# Reshaping a minibinder for an HxlR-type helix-turn-helix protein

The starting design was a 68-residue helical minibinder directed at an HTH hxlR-type domain-containing protein.

Target sequence: MSETSYAEHCALMRFVGIFSGKWILPIIYHLIEQNKPVRFSELGKVLSPITQKELSKQLKILEKNQLIQKTIYPEIPPKVEYQITALGLTLKQPIQNLGQWMDVYEKQMCENA

Starting binder sequence: PPNLSIKERKIEVIEIAYELMGDKLDKKLEKYLEENEEEDEELDEEELIDALMMILDDSGDEIEKALQ

Structure prediction before any mutation:
Amino acid sequence: MSETSYAEHCALMRFVGIFSGKWILPIIYHLIEQNKPVRFSELGKVLSPITQKELSKQLKILEKNQLIQKTIYPEIPPKVEYQITALGLTLKQPIQNLGQWMDVYEKQMCENA
Amino acid sequence: PPNLSIKERKIEVIEIAYELMGDKLDKKLEKYLEENEEEDEELDEEELIDALMMILDDSGDEIEKALQ
Repeated sequence: MSETSYAEHCALMRFVGIFSGKWILPIIYHLIEQNKPVRFSELGKVLSPITQKELSKQLKILEKNQLIQKTIYPEIPPKVEYQITALGLTLKQPIQNLGQWMDVYEKQMCENA
Repeated sequence: PPNLSIKERKIEVIEIAYELMGDKLDKKLEKYLEENEEEDEELDEEELIDALMMILDDSGDEIEKALQ
């Protein structure tokens, strides 16, 4: 009836455990591409229509996993900035490869109409 | 020269924001907390302060208008 979970031994399943949300890969990739501090409000604009709650939630996941870092400047008005870490930068090539695969796949599907 | 900690400076920002926005800031905080559906989760003081910093970062235009 039940089988031992394949997911417990699969690195891709562990990866999905961190990167399962619709927004988390777009968020981290934007920070990778910028490779400099980016304002919380600017992330919200770039990734519209993401809600403030959802953006904050996904950023917290990335921060917990040490892939990004947060800096708060307590001035008026305050600034909250996020930046990719050296560890987070190592995801640049894998994510680019997924995008390239997707581009080829989509072209093939259009040609096979 | 006064040597405020980062936490004390955040609190000062929050106090000024309440002078400028009044009940509007309370409503923004209520909305933010309501959108978080995790039941037994309570924000400690520092988490609440940081949530307010994020709300205020997103409200910069409102704050600048109030300052004239």

All structures were computed, and the effect of each change was deduced from the predicted interface rather than measured.

Binder helices 1 and 3 cradled a proline-rich target loop running from Pro74 to Pro78, along with the neighboring strand residue Ile72. Helix 1 supplied Arg9, Lys10, Val13 and Ile16 to this surface, and helix 3 supplied Asp50, Met53, Leu56, Ile63 and Glu64. Nearby, binder Asp57 formed a salt bridge with target Arg39 and hydrogen bonds with target Ser41 and the backbone of Val80, while binder Met54 lay against target Phe40, Ser56 and Val80. From helix 2, binder Tyr32 and Glu35 reached a target helix at Ser56 and Lys53, respectively.

## 1. I6E

The change I6E was predicted to leave the stability of the complex about the same. In binder helix 1, Ile6 had only grazed target Pro74, and glutamate similarly grazed target Ile72. There was probably little packing to lose, so a charge was tolerated. The starting design remained the baseline.

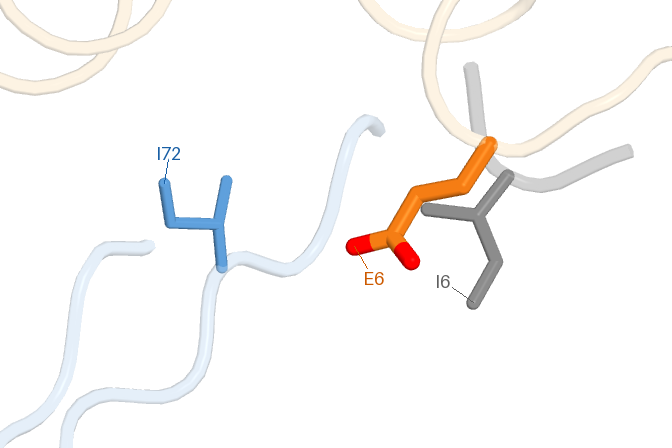
I6E beside target Ile72, with the old side chain in gray, the new one in orange and the target in blue. The close-ups each come from a single predicted structure, whose polar contacts are dashed; the text goes by what most predictions agree on, which may be fewer bonds.

## 2. V13I

V13I was predicted to destabilize the complex and was not kept. Binder Val13, in helix 1, had nestled against target Pro74, Glu75, Ile76 and Pro78. Isoleucine adds just one carbon, yet the variant could not be placed reliably, suggesting that valine already filled the available space.

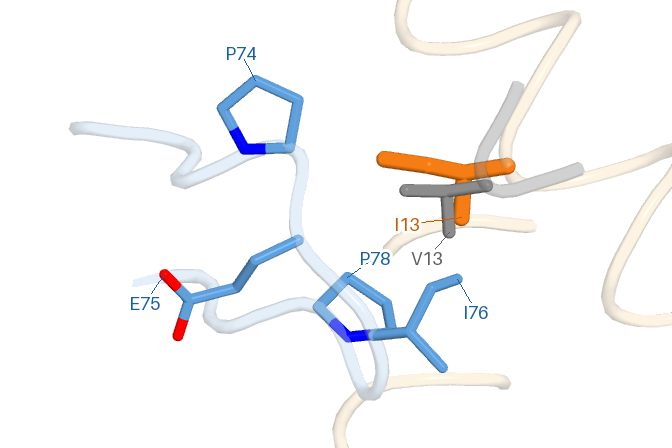
V13I with target Pro74, Glu75, Ile76 and Pro78.

## 3. K7S, M53F, D57E and D58E

Together, K7S, M53F, D57E and D58E were predicted to destabilize the complex, and the baseline stood. No dependable binding arrangement emerged. Binder Lys7 and Asp58 had made little or no contact, so likelier causes were a rigid ring where Met53 had met target Ile72 and Pro78, or a longer acid facing target Arg39.

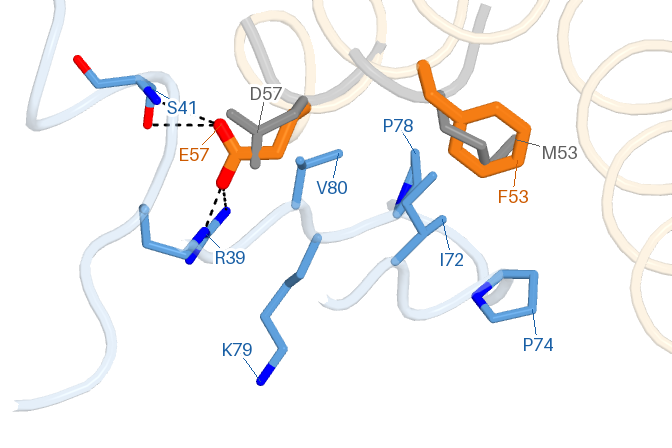
D57E and M53F among target residues including Arg39, Ser41, Ile72 and Pro78.

## 4. I6V, M53L, D57G and D58R

Strong destabilization was predicted for I6V, M53L, D57G and D58R, which were discarded. The binder's position became uncertain. Glycine removed the helix 3 carboxylate that had engaged target Arg39 and Ser41, and the adjacent arginine introduced a positive charge. Either could have hurt, as could the altered hydrophobic side chains at binder positions 6 and 53.

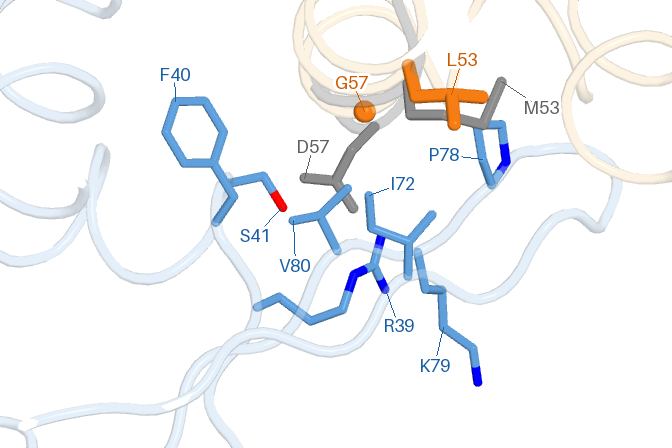
D57G and M53L overlaid on the baseline pose, near target Arg39, Ser41, Ile72 and Pro78.

## 5. D50G and E64R

The pair D50G and E64R was predicted to destabilize the complex greatly and was dropped. Binder Asp50 had rested on target Ile72, and binder Glu64 on target Pro77. Glycine may have loosened helix 3, or the charge reversal may have been unfavorable, but the variant gave no trustworthy structure to examine.

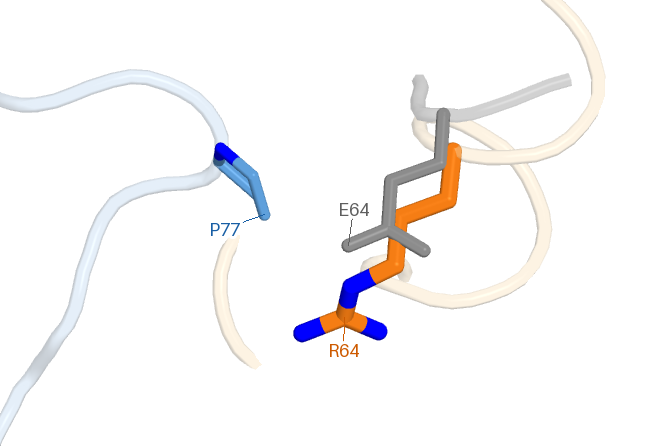
E64R beside target Pro77.

## 6. E35L, N36H, L56F and D57N

Combining E35L, N36H, L56F and D57N brought a large predicted destabilization, so none was retained. The helix 2 changes faced target Lys53. In helix 3, phenylalanine enlarged the side chain against target Pro78, and asparagine lacked the charge for a salt bridge with target Arg39. How the variant would sit was unresolved, and no single change could be blamed.

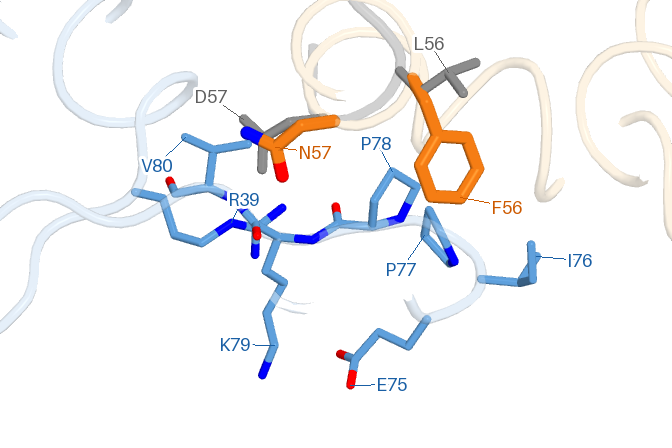
D57N and L56F superimposed on the baseline pose, with target Arg39 and Glu75 through Val80.

## 7. K10W and I55Y

K10W with I55Y was predicted to destabilize the complex severely, leaving the baseline in place. Binder Lys10 had lain along target Ile72 and Pro74, whereas binder Ile55 had only brushed target Gln52. Bulky aromatic rings may have been hard to accommodate, although the modelled arrangement was too uncertain to show this.

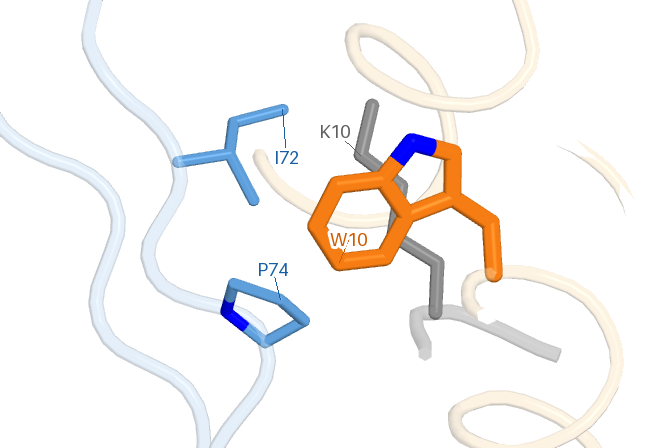
K10W laid onto the baseline pose, next to target Ile72 and Pro74.

## 8. E37V and D58S

Predicted stability was essentially unchanged by E37V and D58S, and they were not adopted. Binder position 37 had no lasting contact either way, and position 58 stayed at the fringe near target Gln52. Elsewhere, binder Asp57 gained packing against target Lys79, while hydrogen bonds to target Ser56 and the Ser41 backbone disappeared, apparently at little net cost.

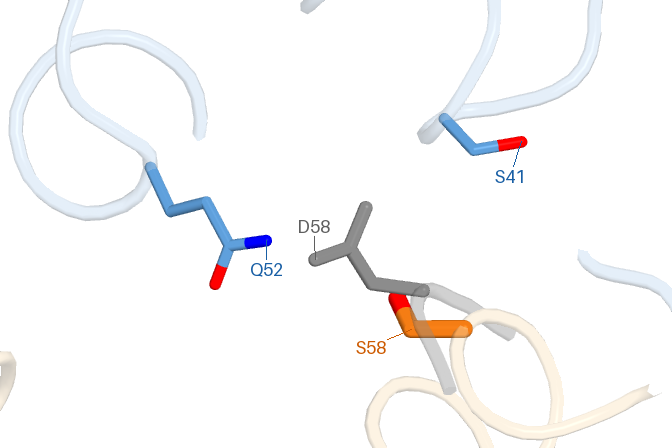
D58S with target Ser41 and Gln52.

## 9. I6L

I6L was predicted to stabilize the complex and entered the baseline. Binder Leu6 settled against target Pro74, which isoleucine had scarcely reached. Leucine branches farther from the backbone, which plausibly brought a nonpolar surface to the proline ring in a way that glutamate had not. Binder Glu35 also gained a hydrogen bond to the backbone of target Lys53.

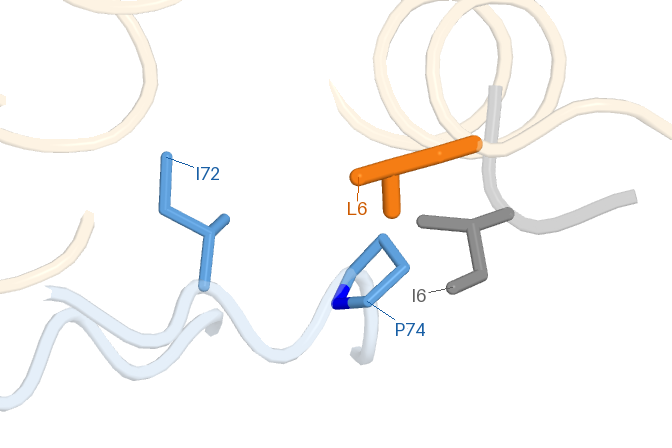
I6L with target Ile72 and Pro74.

## 10. K10A and D57E

Relative to the Leu6 baseline, K10A and D57E were predicted to destabilize the complex and were set aside. Alanine gave up binder Lys10's packing against target Ile72. Binder Glu57 kept the salt bridge to target Arg39 but lost the hydrogen bond to the target Val80 backbone. Binder Met53 and Met54 also parted from target Ile72 and Val80, respectively. The longer acid may have nudged helix 3 outward, though its effect was not isolated.

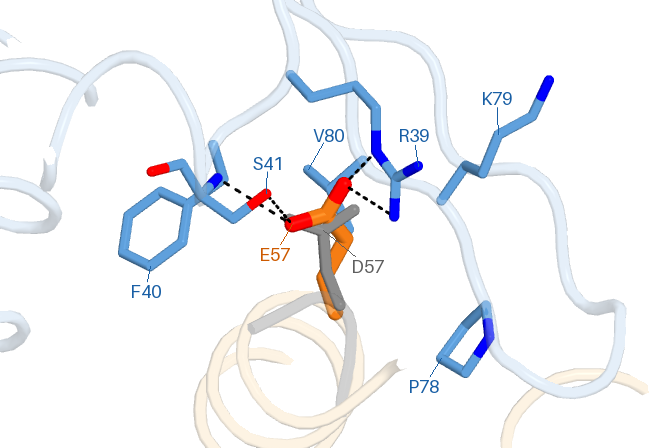
D57E among target residues including Arg39, Ser41, Lys79 and Val80.

## 11. E35H, E41W, E47W and L67M

The variant carrying E35H, E41W, E47W and L67M was predicted to destabilize the complex sharply and was rejected. It had no well-defined placement. Binder Glu35 had engaged target Thr51 and Lys53, and binder Glu47 had formed a salt bridge with target Lys60. Losing acids beside these lysines offered one explanation, since binder positions 41 and 67 had made little or no contact.

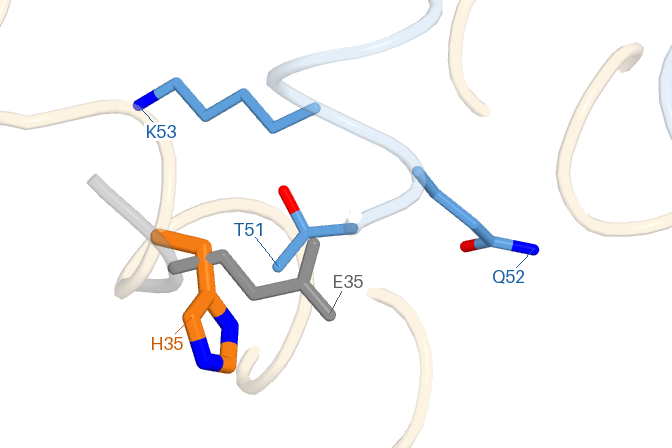
E35H overlaid on the baseline pose, with target Thr51, Gln52 and Lys53.

## 12. L56H and E64D

A large destabilization was predicted for L56H with E64D, and neither was kept. Binder Leu56 and Glu64 had covered target Pro78 and Pro77, respectively. Polar histidine and short aspartate would plausibly cover those rings less well, but the variant's contacts could not be established.

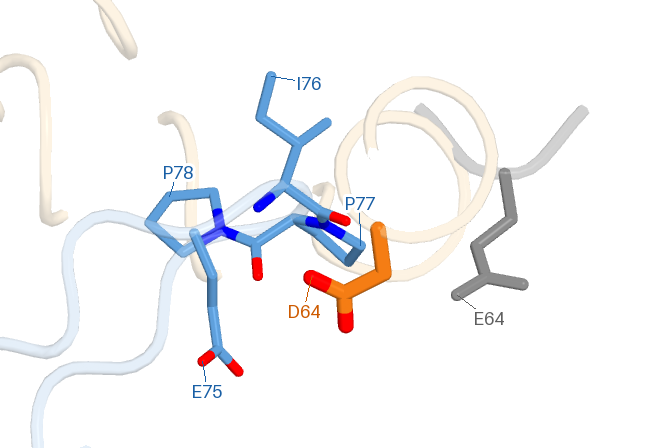
E64D superimposed on the baseline pose, beside target Glu75 through Pro78.

## 13. L33Y

L33Y was predicted to destabilize the complex, so leucine stayed. The backbone of binder Leu33 had hydrogen-bonded to target Lys53, whereas tyrosine left only a glancing contact. Binder Tyr32 and Glu35 lost hydrogen bonds too, although binder Asp58 gained packing against target Gln52. The larger ring may have shifted how helix 2 sat.

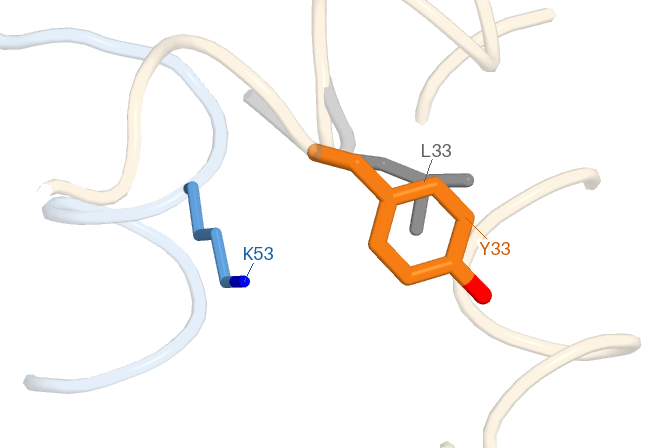
L33Y next to target Lys53.

## 14. L56V and D57M

L56V and D57M were predicted to destabilize the complex strongly and were not carried forward. No clear binding mode remained. Methionine could not reproduce binder Asp57's salt bridge to target Arg39, and valine offered less reach toward target Pro78. Both losses in helix 3 may have contributed.

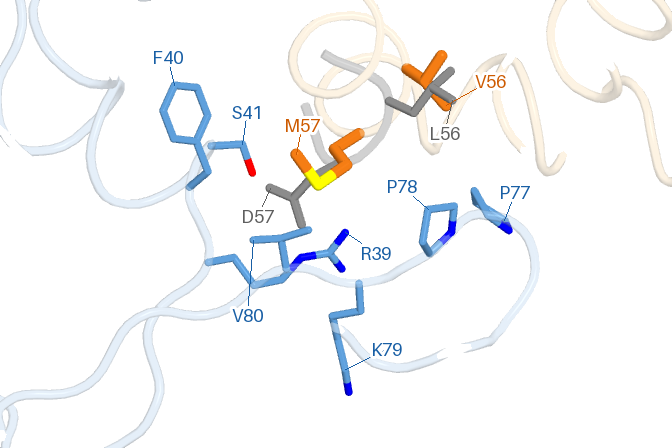
D57M and L56V among target residues including Arg39, Ser41, Pro78 and Val80.

## 15. E39D and E47D

E39D and E47D were together predicted to stabilize the complex, and both joined Leu6 in the baseline. Each shortened a side chain while preserving its charge. Binder Asp39 still skimmed target Lys53 and Lys57, and binder Asp47 retained the salt bridge with target Lys60, so the contacts did not explain the gain.

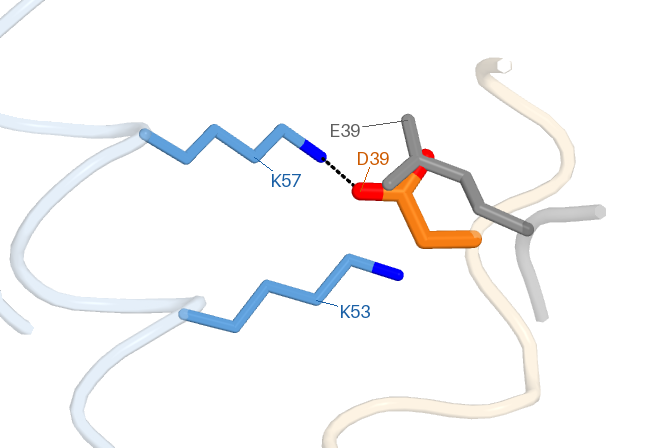
E39D with target Lys53 and Lys57.

## 16. D40E

The change D40E was predicted to destabilize the complex greatly and was discarded. Neither acid at this binder loop position made persistent contact with the target. However, binder Leu33 lost its backbone hydrogen bond to target Lys53, and binder Asp58 lost packing against target Ser41. Altered loop geometry was a possible cause, but the size of the effect remained unexplained.

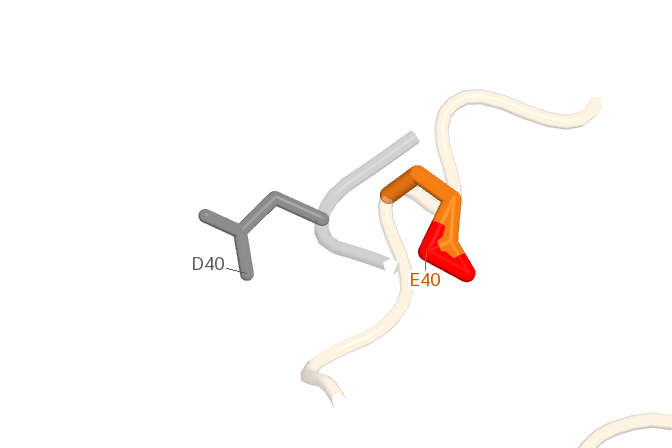
D40E, with the old binder laid onto the new pose and no target residue near enough to draw.

## 17. I63T

Severe destabilization was predicted for I63T, so the baseline kept isoleucine. Binder Thr63 still met target Pro77, but binder Asp57 lost its hydrogen bonds to target Ser41 and its packing against target Val80. Binder Asp39 also approached the like-charged target Glu54. A smaller, more polar side chain may have braced helix 3 less effectively.

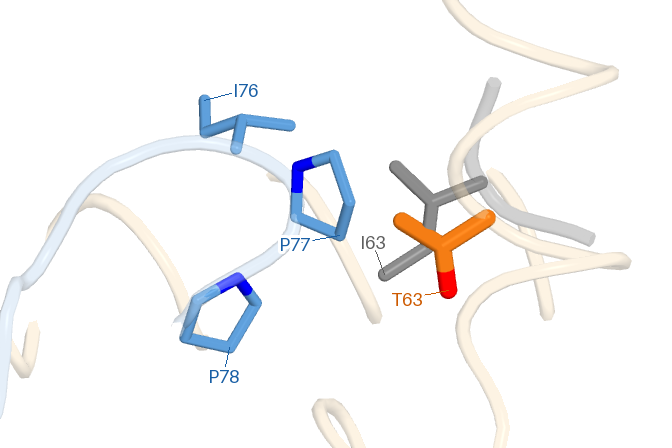
I63T beside target Ile76, Pro77 and Pro78.

## 18. Y32F, E35Q, M54E and G60A

As a group, Y32F, E35Q, M54E and G60A were predicted to stabilize the complex and were adopted. Binder Phe32 kept tyrosine's packing but gave up its hydrogen bond to target Ser56. Binder Glu54 now hydrogen-bonded to that serine and to target Tyr82 while still lying against target Phe40 and Val80. Binder Gln35 preserved the bond to the backbone of target Lys53, though not Gln52, and binder Ala60 placed a methyl group against target Pro77. The new polar contacts and fuller packing may both have helped, but no change was tested alone.

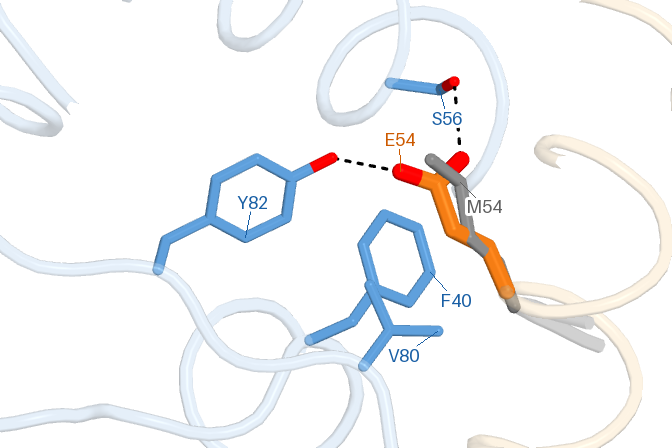
M54E with target Phe40, Ser56, Val80 and Tyr82.

## The resulting design

The best design carried I6L, Y32F, E35Q, E39D, E47D, M54E and G60A. Its interface was modelled with confidence, and its complex was predicted to be far more stable than the starting one.

Final binder sequence: PPNLSLKERKIEVIEIAYELMGDKLDKKLEKFLEQNEEDDEELDEEDLIDALMEILDDSADEIEKALQ

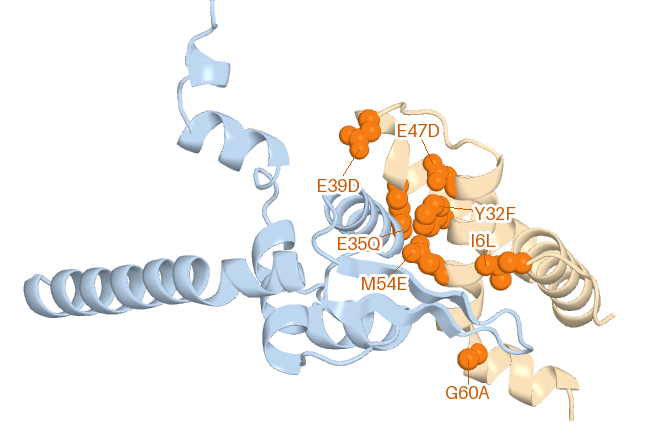
The final complex, with the target in pale blue, the binder in pale orange and the changed side chains as orange spheres.

## What this target wants from a binder

The predictions favored closely fitted, largely nonpolar packing around the target's Pro74 to Pro78 loop, supplied by binder Leu6, Val13, Ile16, Met53, Leu56, Ala60 and Ile63. They also favored aspartate at binder position 57, facing target Arg39 and Ser41. Every variant that replaced it fared worse, although each carried other changes.

Along the target helix, the preferred design paired short acids, binder Asp39 and Asp47, with target Lys57 and Lys60. It also used an aromatic ring at binder position 32 for packing, and hydrogen-bonding side chains at positions 35 and 54.

The predictions argued against extra bulk at binder positions 13 and 33, a small polar residue at 63, and a longer acid at loop position 40. Even conservative changes could be costly, whether or not the side chain touched the target.